# Designing a minibinder for a bacterial YkgJ family cysteine cluster protein

Target sequence: MRRRKDDEPPVPEDCTTCGACCFSTLPEYIRVFGIDHERMDDTAQALTHFVGNRCFMKIEDGHCAALRLDPVEGRFLCSIYAMRPDCCRALDRGSGACRGELHEKRERPLIALERLRRG

Starting binder: NSLEERIRELIEAMLNGDEEAARELMKLVHKNEEEAAEILLEDDELLEEFVKMAAQNGLPHLAYMMYYYADDEDLEKFEKLKGKYMNQ

All structures and effects described here are model predictions, and none has been checked by experiment.

## Binder helix 4 and the adjoining loop

Trial 1 takes the starting binder as the reference. Its Leu15 has no steady contact, and its Gln56 backbone hydrogen-bonds to the target's Arg54. What happens with glutamate in place of Leu15 and tyrosine in place of Gln56?

Result: The design is predicted to bind better and becomes the reference. Tyr56 keeps the backbone bond and adds packing and another hydrogen bond to Arg54. Glu15 finds no steady partner, so the tyrosine is the likelier contributor, though neither is tested alone.

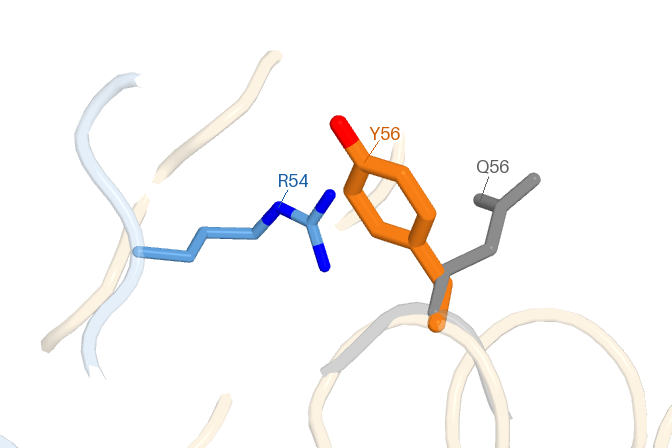
Tyrosine in place of Gln56 beside Arg54, with the old side chain gray, the new one orange and target residues blue. Dashes in these pictures mark polar contacts in a single prediction; the text follows the consensus of the predictions, so the two can differ.

Trial 2 puts valine in place of Gly58, which pairs backbones with the target's Arg31, and histidine in place of Lys82, which forms a salt bridge with the target's Glu104. How does the binder respond?

Result: It underperforms in silico. Both interactions disappear, with Val58 only grazing Arg31. A branched side chain may fit this loop poorly, and mostly neutral histidine is a weak substitute for lysine's charge.

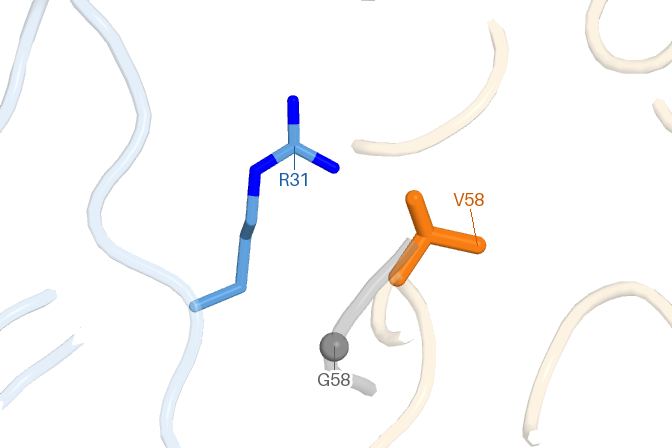
Valine in place of Gly58 near the target's Arg31, with the old binder laid onto the new pose.

## The tyrosines of binder helix 5

Met26 lies against the target's Phe33, Asp86, Cys87 and Ala90, and Tyr64 against its Gly100, Glu101, Glu104 and Lys105. What comes of trial 3, with phenylalanine in place of each?

Result: The pair is predicted to impair binding. Phe64 keeps all the tyrosine's partners, while Phe26 loses Phe33. A rigid ring may fit where flexible methionine sat less well, although the missing hydroxyl at 64 could also matter.

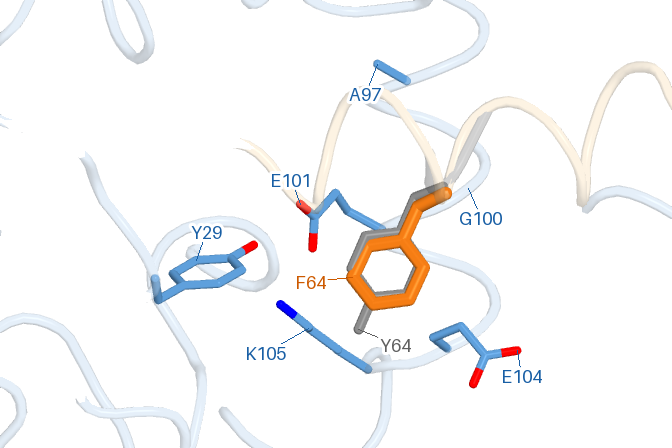
Phenylalanine in place of Tyr64 among the target's Gly100, Glu101, Glu104 and Lys105.

Trial 4 has isoleucine in place of Glu34, tryptophan in place of Tyr56 and glutamine in place of Tyr68. On the target, Glu34 salt-bridges Lys5, Tyr56 engages Arg54, and Tyr68 touches Lys5, Glu8, Gly96 and Arg99. Which way does the prediction move?

Result: It hardly moves, and the reference stays. Ile34 loses the salt bridge, Trp56 gives up one hydrogen bond, and Gln68 retains only Gly96 and Arg99. The contacts do not explain why these losses cost so little.

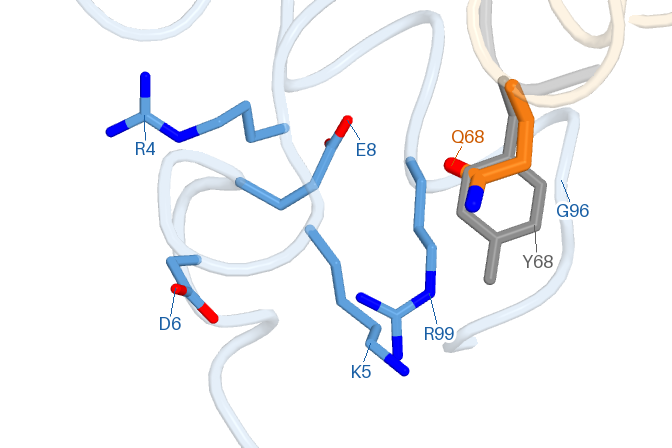
Glutamine in place of Tyr68, with the target's Lys5, Glu8, Gly96 and Arg99.

## Binder helix 2 and its surroundings

Glu19 salt-bridges the target's Arg31, rests on Phe33 and hydrogen-bonds to the Gly34 backbone. Glu33 bonds to the backbone of the target's Gly96 and Ala97, and Gly58 to that of Arg31. What does trial 5 yield with leucine in place of Glu19, aspartate in place of Glu33 and alanine in place of Gly58?

Result: By the model, this design is far less likely to bind. Leu19 cannot make the polar contacts, and the shorter Asp33 reaches only Gly96. Ala58 keeps its backbone bond and adds packing, so suspicion falls mainly on the two lost glutamates.

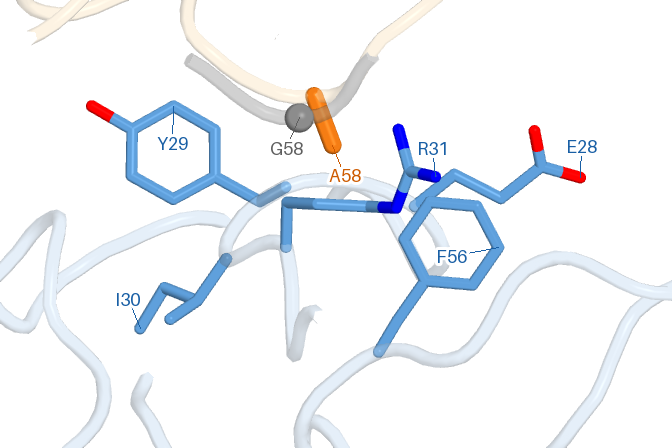
Alanine in place of Gly58 near the target's Tyr29, Arg31 and Phe56.

Trial 6 brings asparagine in place of His30, which sits on the target's Ala90 and Leu91, and glutamate in place of Asp72, which touches the target's Arg2. Does predicted binding change?

Result: It stays about the same, and neither replacement is kept. Asn30 just brushes Ala90, and Glu72 has no steady contact, suggesting that neither original contact contributes much here.

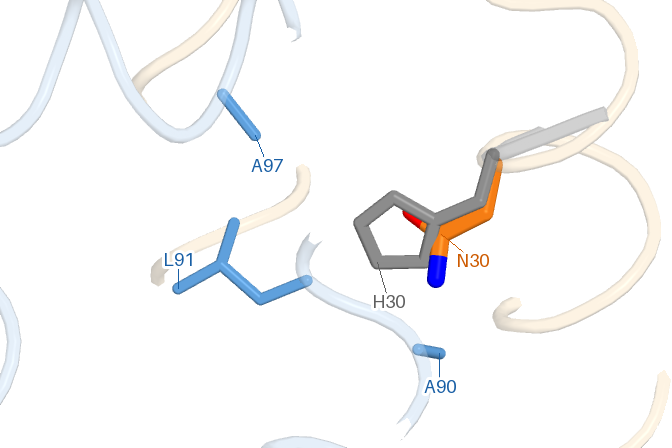
Asparagine in place of His30 beside the target's Ala90 and Leu91.

What about methionine in place of Glu19, glutamine in place of Arg23 and phenylalanine in place of His30, in trial 7? Glu19 and His30 have the partners just described, while Arg23 leans on the target's Phe33 and salt-bridges Asp86.

Result: The design is predicted to bind far worse. Met19 loses the polar contacts, Gln23 offers Asp86 only a hydrogen bond, and Phe30 packs against Ala90 alone. Removing two charge pairs around Phe33 is a plausible cause.

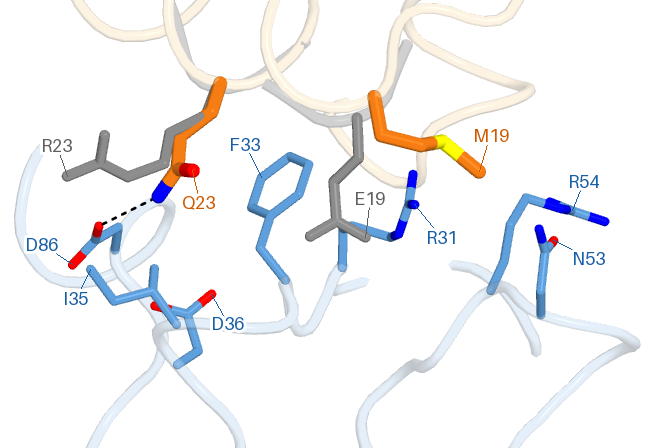
Glutamine in place of Arg23 and methionine in place of Glu19, with the target's Arg31, Phe33 and Asp86.

Trial 8 again uses phenylalanine in place of His30, now with glutamate in place of both Tyr56 and Tyr64. On the target, the old residues contact Ala90 and Leu91, Arg54, and the Gly100 to Lys105 stretch, respectively. How does this combination fare?

Result: It outperforms the reference in silico, and all three replacements are carried forward. Phe30 rests on Ala90, Glu56 keeps only the backbone bond, and Glu64 packs close to the like-charged Glu101 and Glu104. Those contacts hardly explain a gain. New ones elsewhere, binder Glu34 with target Arg3 and binder Tyr67 with target Arg4, may help. Phe30 now seems an unlikely culprit in trial 7.

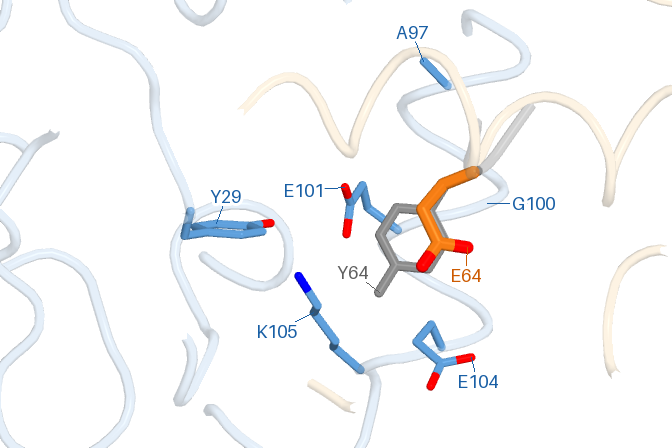
Glutamate in place of Tyr64 near the target's Gly100, Glu101, Glu104 and Lys105.

Ala22 packs against the target's Phe33, and Lys82 still pairs with its Glu104. What follows in trial 9 from glutamate in place of Ala22 and asparagine in place of Lys82?

Result: The replacements are predicted to impair binding severely. Glu22 gains salt bridges to the target's Arg31 and Arg54, but the binder's Asn57 loses its hydrogen bond to Arg31, and Asn82 leaves Glu104 behind. New charge pairs may not repay the disruption of existing ones.

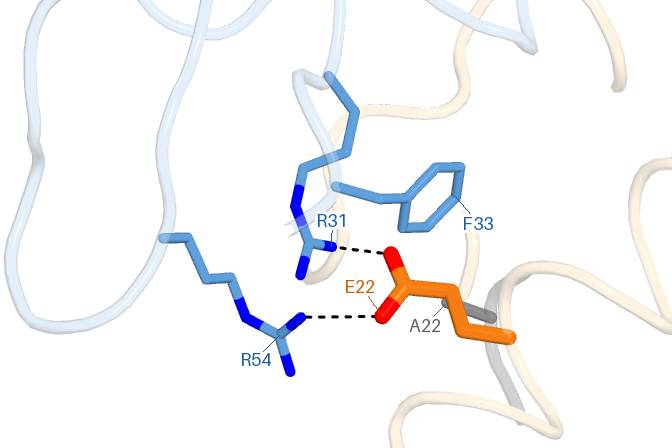
Glutamate in place of Ala22 with the target's Arg31, Phe33 and Arg54.

## The rim and the start of binder helix 5

Trial 10 combines threonine in place of Met14, alanine in place of Leu41 and glutamate in place of Asp72. Met14 grazes the target's Arg54, Leu41 has no steady contact, and Asp72 now salt-bridges the target's Arg4. What is the effect?

Result: The design performs about as well in silico, so the reference stands. Thr14 and Ala41 stay peripheral, and Glu72 trades the salt bridge for a glancing touch on the target's Arg3. That bridge appears dispensable.

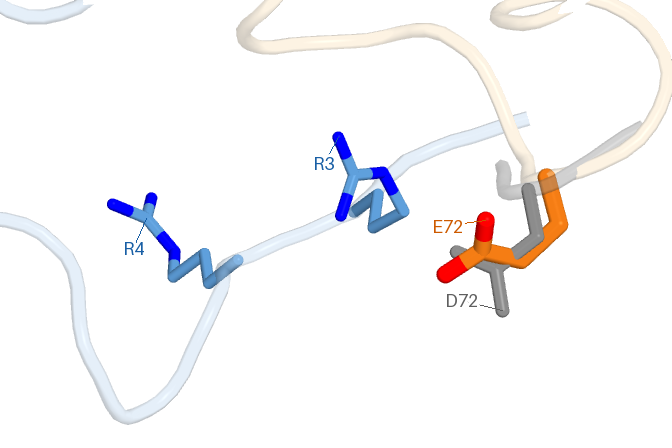
Glutamate in place of Asp72 near the target's Arg3 and Arg4.

On the target, Asn57 hydrogen-bonds to Arg31, Leu59 touches Phe33, and Glu64 lies along Gly100, Glu101 and Glu104. How does trial 11 do with leucine in place of Asn57, phenylalanine in place of Leu59 and glycine in place of Glu64?

Result: The model finds it less likely to bind. Leu57 bonds to Arg31 only through its backbone, Phe59 and Gly64 make little contact, and the binder's His61 loses its hydrogen bond to Glu101. Glycine relieves the charge repulsion but removes packing and may loosen the helix.

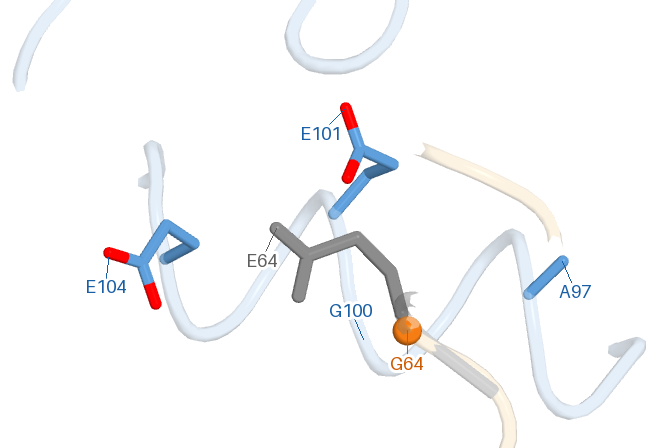
Glycine in place of Glu64 beside the target's Gly100, Glu101 and Glu104.

Trial 12 sets histidine in place of Asn57, proline in place of His61 and lysine in place of Tyr67. Asn57 holds the target's Arg31, His61 nestles among its Cys21, Tyr29, Leu91 and Glu101, and Tyr67 spans its Arg4, Glu8, Gly100 and His103. What does the model make of this?

Result: It predicts far worse binding. His57 turns to Arg54, and Pro61 loses Cys21, Leu91 and the hydrogen bond to Glu101. Lys67 gains a salt bridge to Glu104 but otherwise keeps only His103. Losing the two well-packed aromatic rings probably outweighs that gain.

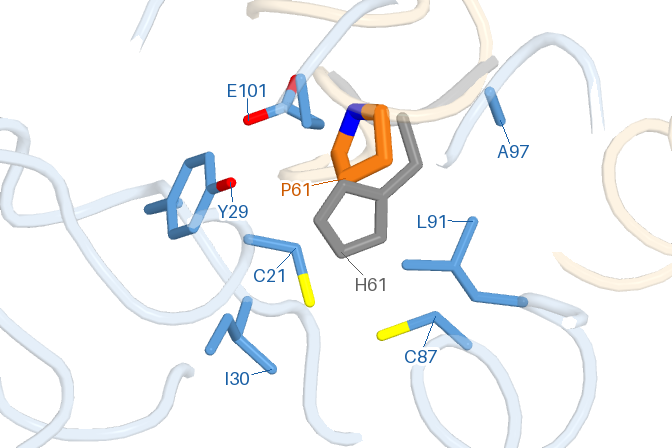
Proline in place of His61 among the target's Cys21, Tyr29, Leu91 and Glu101.

## Across binder helices 2, 3 and 5

Phe30 rests on the target's Ala90, and Asp71 on its Met1. What happens in trial 13 with tryptophan in place of Phe30 and glutamate in place of Asp71?

Result: The design underperforms in silico. Trp30 adds the target's Cys87 and Leu91, and Glu71 shifts to Arg3. Meanwhile the binder's Glu19 leaves Phe33 and Gly34 for Arg54, so the bulkier ring may displace helix 2.

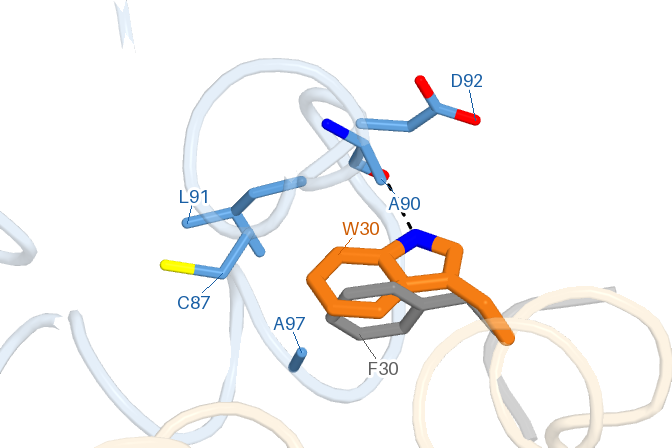
Tryptophan in place of Phe30 with the target's Cys87, Ala90 and Leu91.

Trial 14 puts asparagine in place of Arg23, which contacts the target's Phe33, Ile35 and Asp86, and alanine in place of Glu34, which salt-bridges its Arg3 and touches Lys5. Where does that leave the binder?

Result: It is predicted to bind worse. Asn23 keeps only Phe33, Ala34 loses both partners, and the binder's Glu19 and Met26 slip off Phe33. Since trial 4 tolerated losing Glu34, albeit in an earlier reference, the long, charged arginine may be the greater loss.

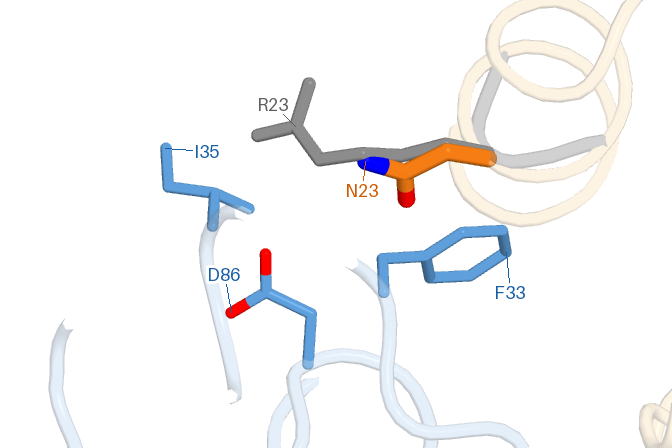
Asparagine in place of Arg23 near the target's Phe33, Ile35 and Asp86.

Met26 packs against the target's Phe33, Asp86 and Cys87, while Tyr67 hydrogen-bonds to its Glu8 and touches Arg4, Gly100 and His103. How does trial 15 turn out with arginine in place of Met26 and leucine in place of Tyr67?

Result: Binding is far less likely, by the model. Arg26 contacts only Cys87, and Leu67 touches Arg4 and Glu104, losing the bond to Glu8. Arginine probably suits the Phe33 patch poorly, and leucine lacks tyrosine's reach and hydroxyl.

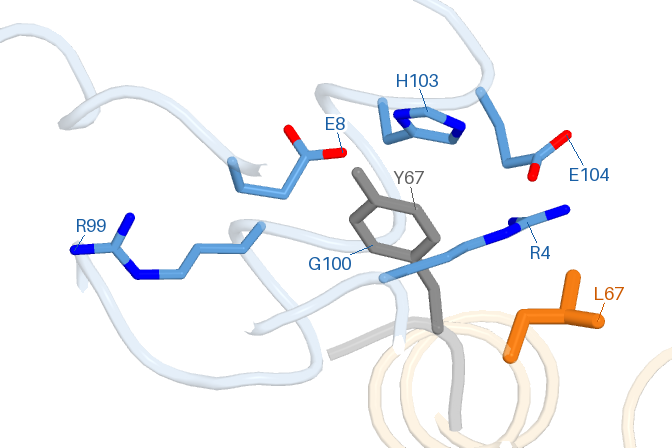
Leucine in place of Tyr67 with the target's Arg4, Glu8, His103 and Glu104.

Trial 16 has aspartate in place of Glu33, phenylalanine in place of Tyr68 and histidine in place of Tyr69. All three old residues meet the target's Gly96. Glu33 also bonds to Ala97, both tyrosines touch Lys5, and Tyr68 reaches Arg4, Glu8 and Arg99. What is the outcome?

Result: The design underperforms by a wide margin in silico. Phe68 preserves every contact, but Asp33 and His69 merely skim Gly96. As in trial 5, aspartate seems too short to hold both backbone bonds, though His69 may share the blame.

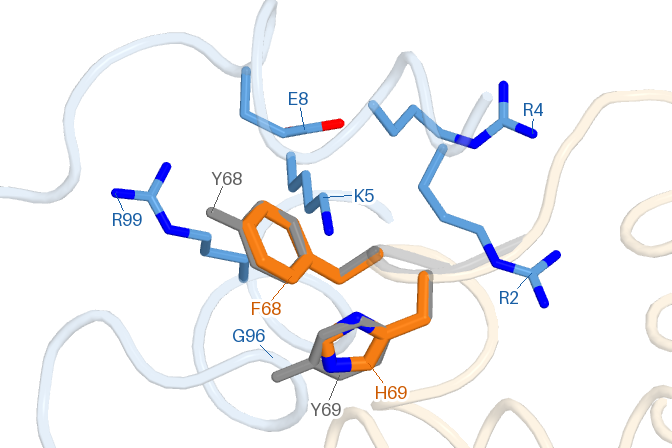
Phenylalanine in place of Tyr68 and histidine in place of Tyr69, near the target's Lys5, Glu8, Gly96 and Arg99.

On the target, Glu34 engages Arg3 and Lys5, Met65 covers Gly96 and Ala97, and Asp72 pairs with Arg4. What does trial 17 give with proline in place of Glu34, isoleucine in place of Met65 and glutamate in place of Asp72?

Result: These replacements are predicted to impair binding. Pro34 and Glu72 have no steady contacts, and both Ile65 and the binder's Tyr69 lose Gly96. Glu72 was tolerated before, which points to the proline or the branched isoleucine disturbing the fit.

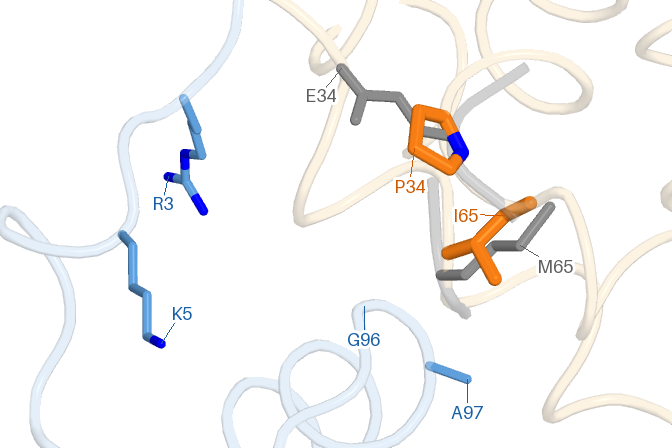
Isoleucine in place of Met65 and proline in place of Glu34, with the target's Arg3, Lys5, Gly96 and Ala97.

Trial 18 pairs threonine in place of Met14, which grazes the target's Arg54, with alanine in place of Pro60, which packs against its Tyr29. How does this compare with the reference?

Result: The pair is predicted to improve binding, and both are kept. Thr14 has no steady contact, and Ala60 stays on Tyr29. New hydrogen bonds join the binder's Gly58 backbone to the target's Glu28, and the binder's His61 to Tyr29. Removing proline may let this segment settle closer, although Ala60 is never tested alone.

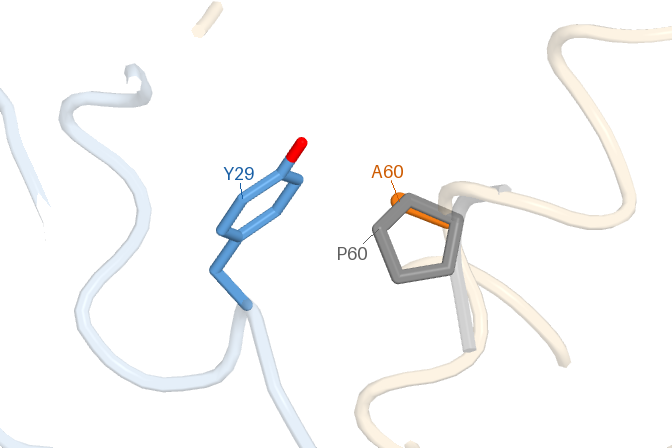
Alanine in place of Pro60 beside the target's Tyr29.

## The whole interface

The design from trial 18 is the best overall and is predicted to bind far better than the start. It carries Thr14, Glu15, Phe30, Glu56, Ala60 and Glu64.

Final binder: NSLEERIRELIEATENGDEEAARELMKLVFKNEEEAAEILLEDDELLEEFVKMAAENGLAHLAEMMYYYADDEDLEKFEKLKGKYMNQ

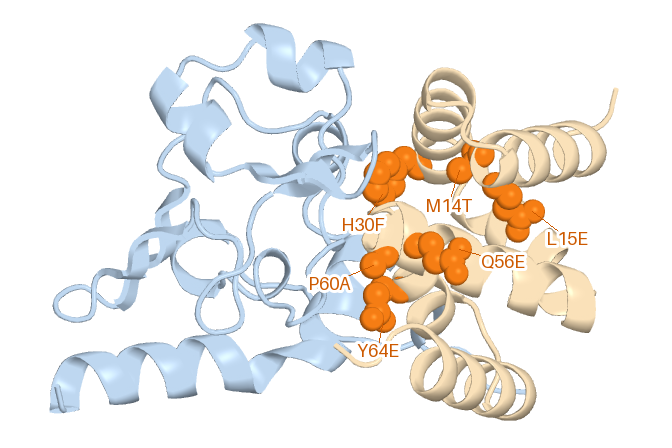
The final complex, with the target pale blue, the binder pale orange and side chains that differ from the start as orange spheres.

What does this target want? Because replacements came in groups, each preference is an inference. Around the target's Phe33, the predictions favor small Ala22 and flexible, nonpolar Met26, flanked by Glu19 and Arg23, whose charges complement the target's Arg31 and Asp86. Along the target's Glu28 to Arg31, they favor Asn57, Gly58 and Ala60, with His61 packing and hydrogen-bonding between Tyr29 and Glu101.

At the target's Gly96 and Ala97, the predictions favor Glu33 for its reach and Met65 and Tyr69 for packing. Tyr67 links the target's N-terminal segment to His103, and Lys82 supplies a positive charge for Glu104. Binder positions 56, 68 and 72 appear more forgiving.

The predictions disfavor nonpolar residues at binder position 19, shorter side chains at 23 and 33, added charge at 22 or 26, and the loss of rings at 61 and 67. They also count against valine at 58, tryptophan at 30 and glycine at 64, and against new contacts that come at the expense of those around the target's Arg31 and Phe33.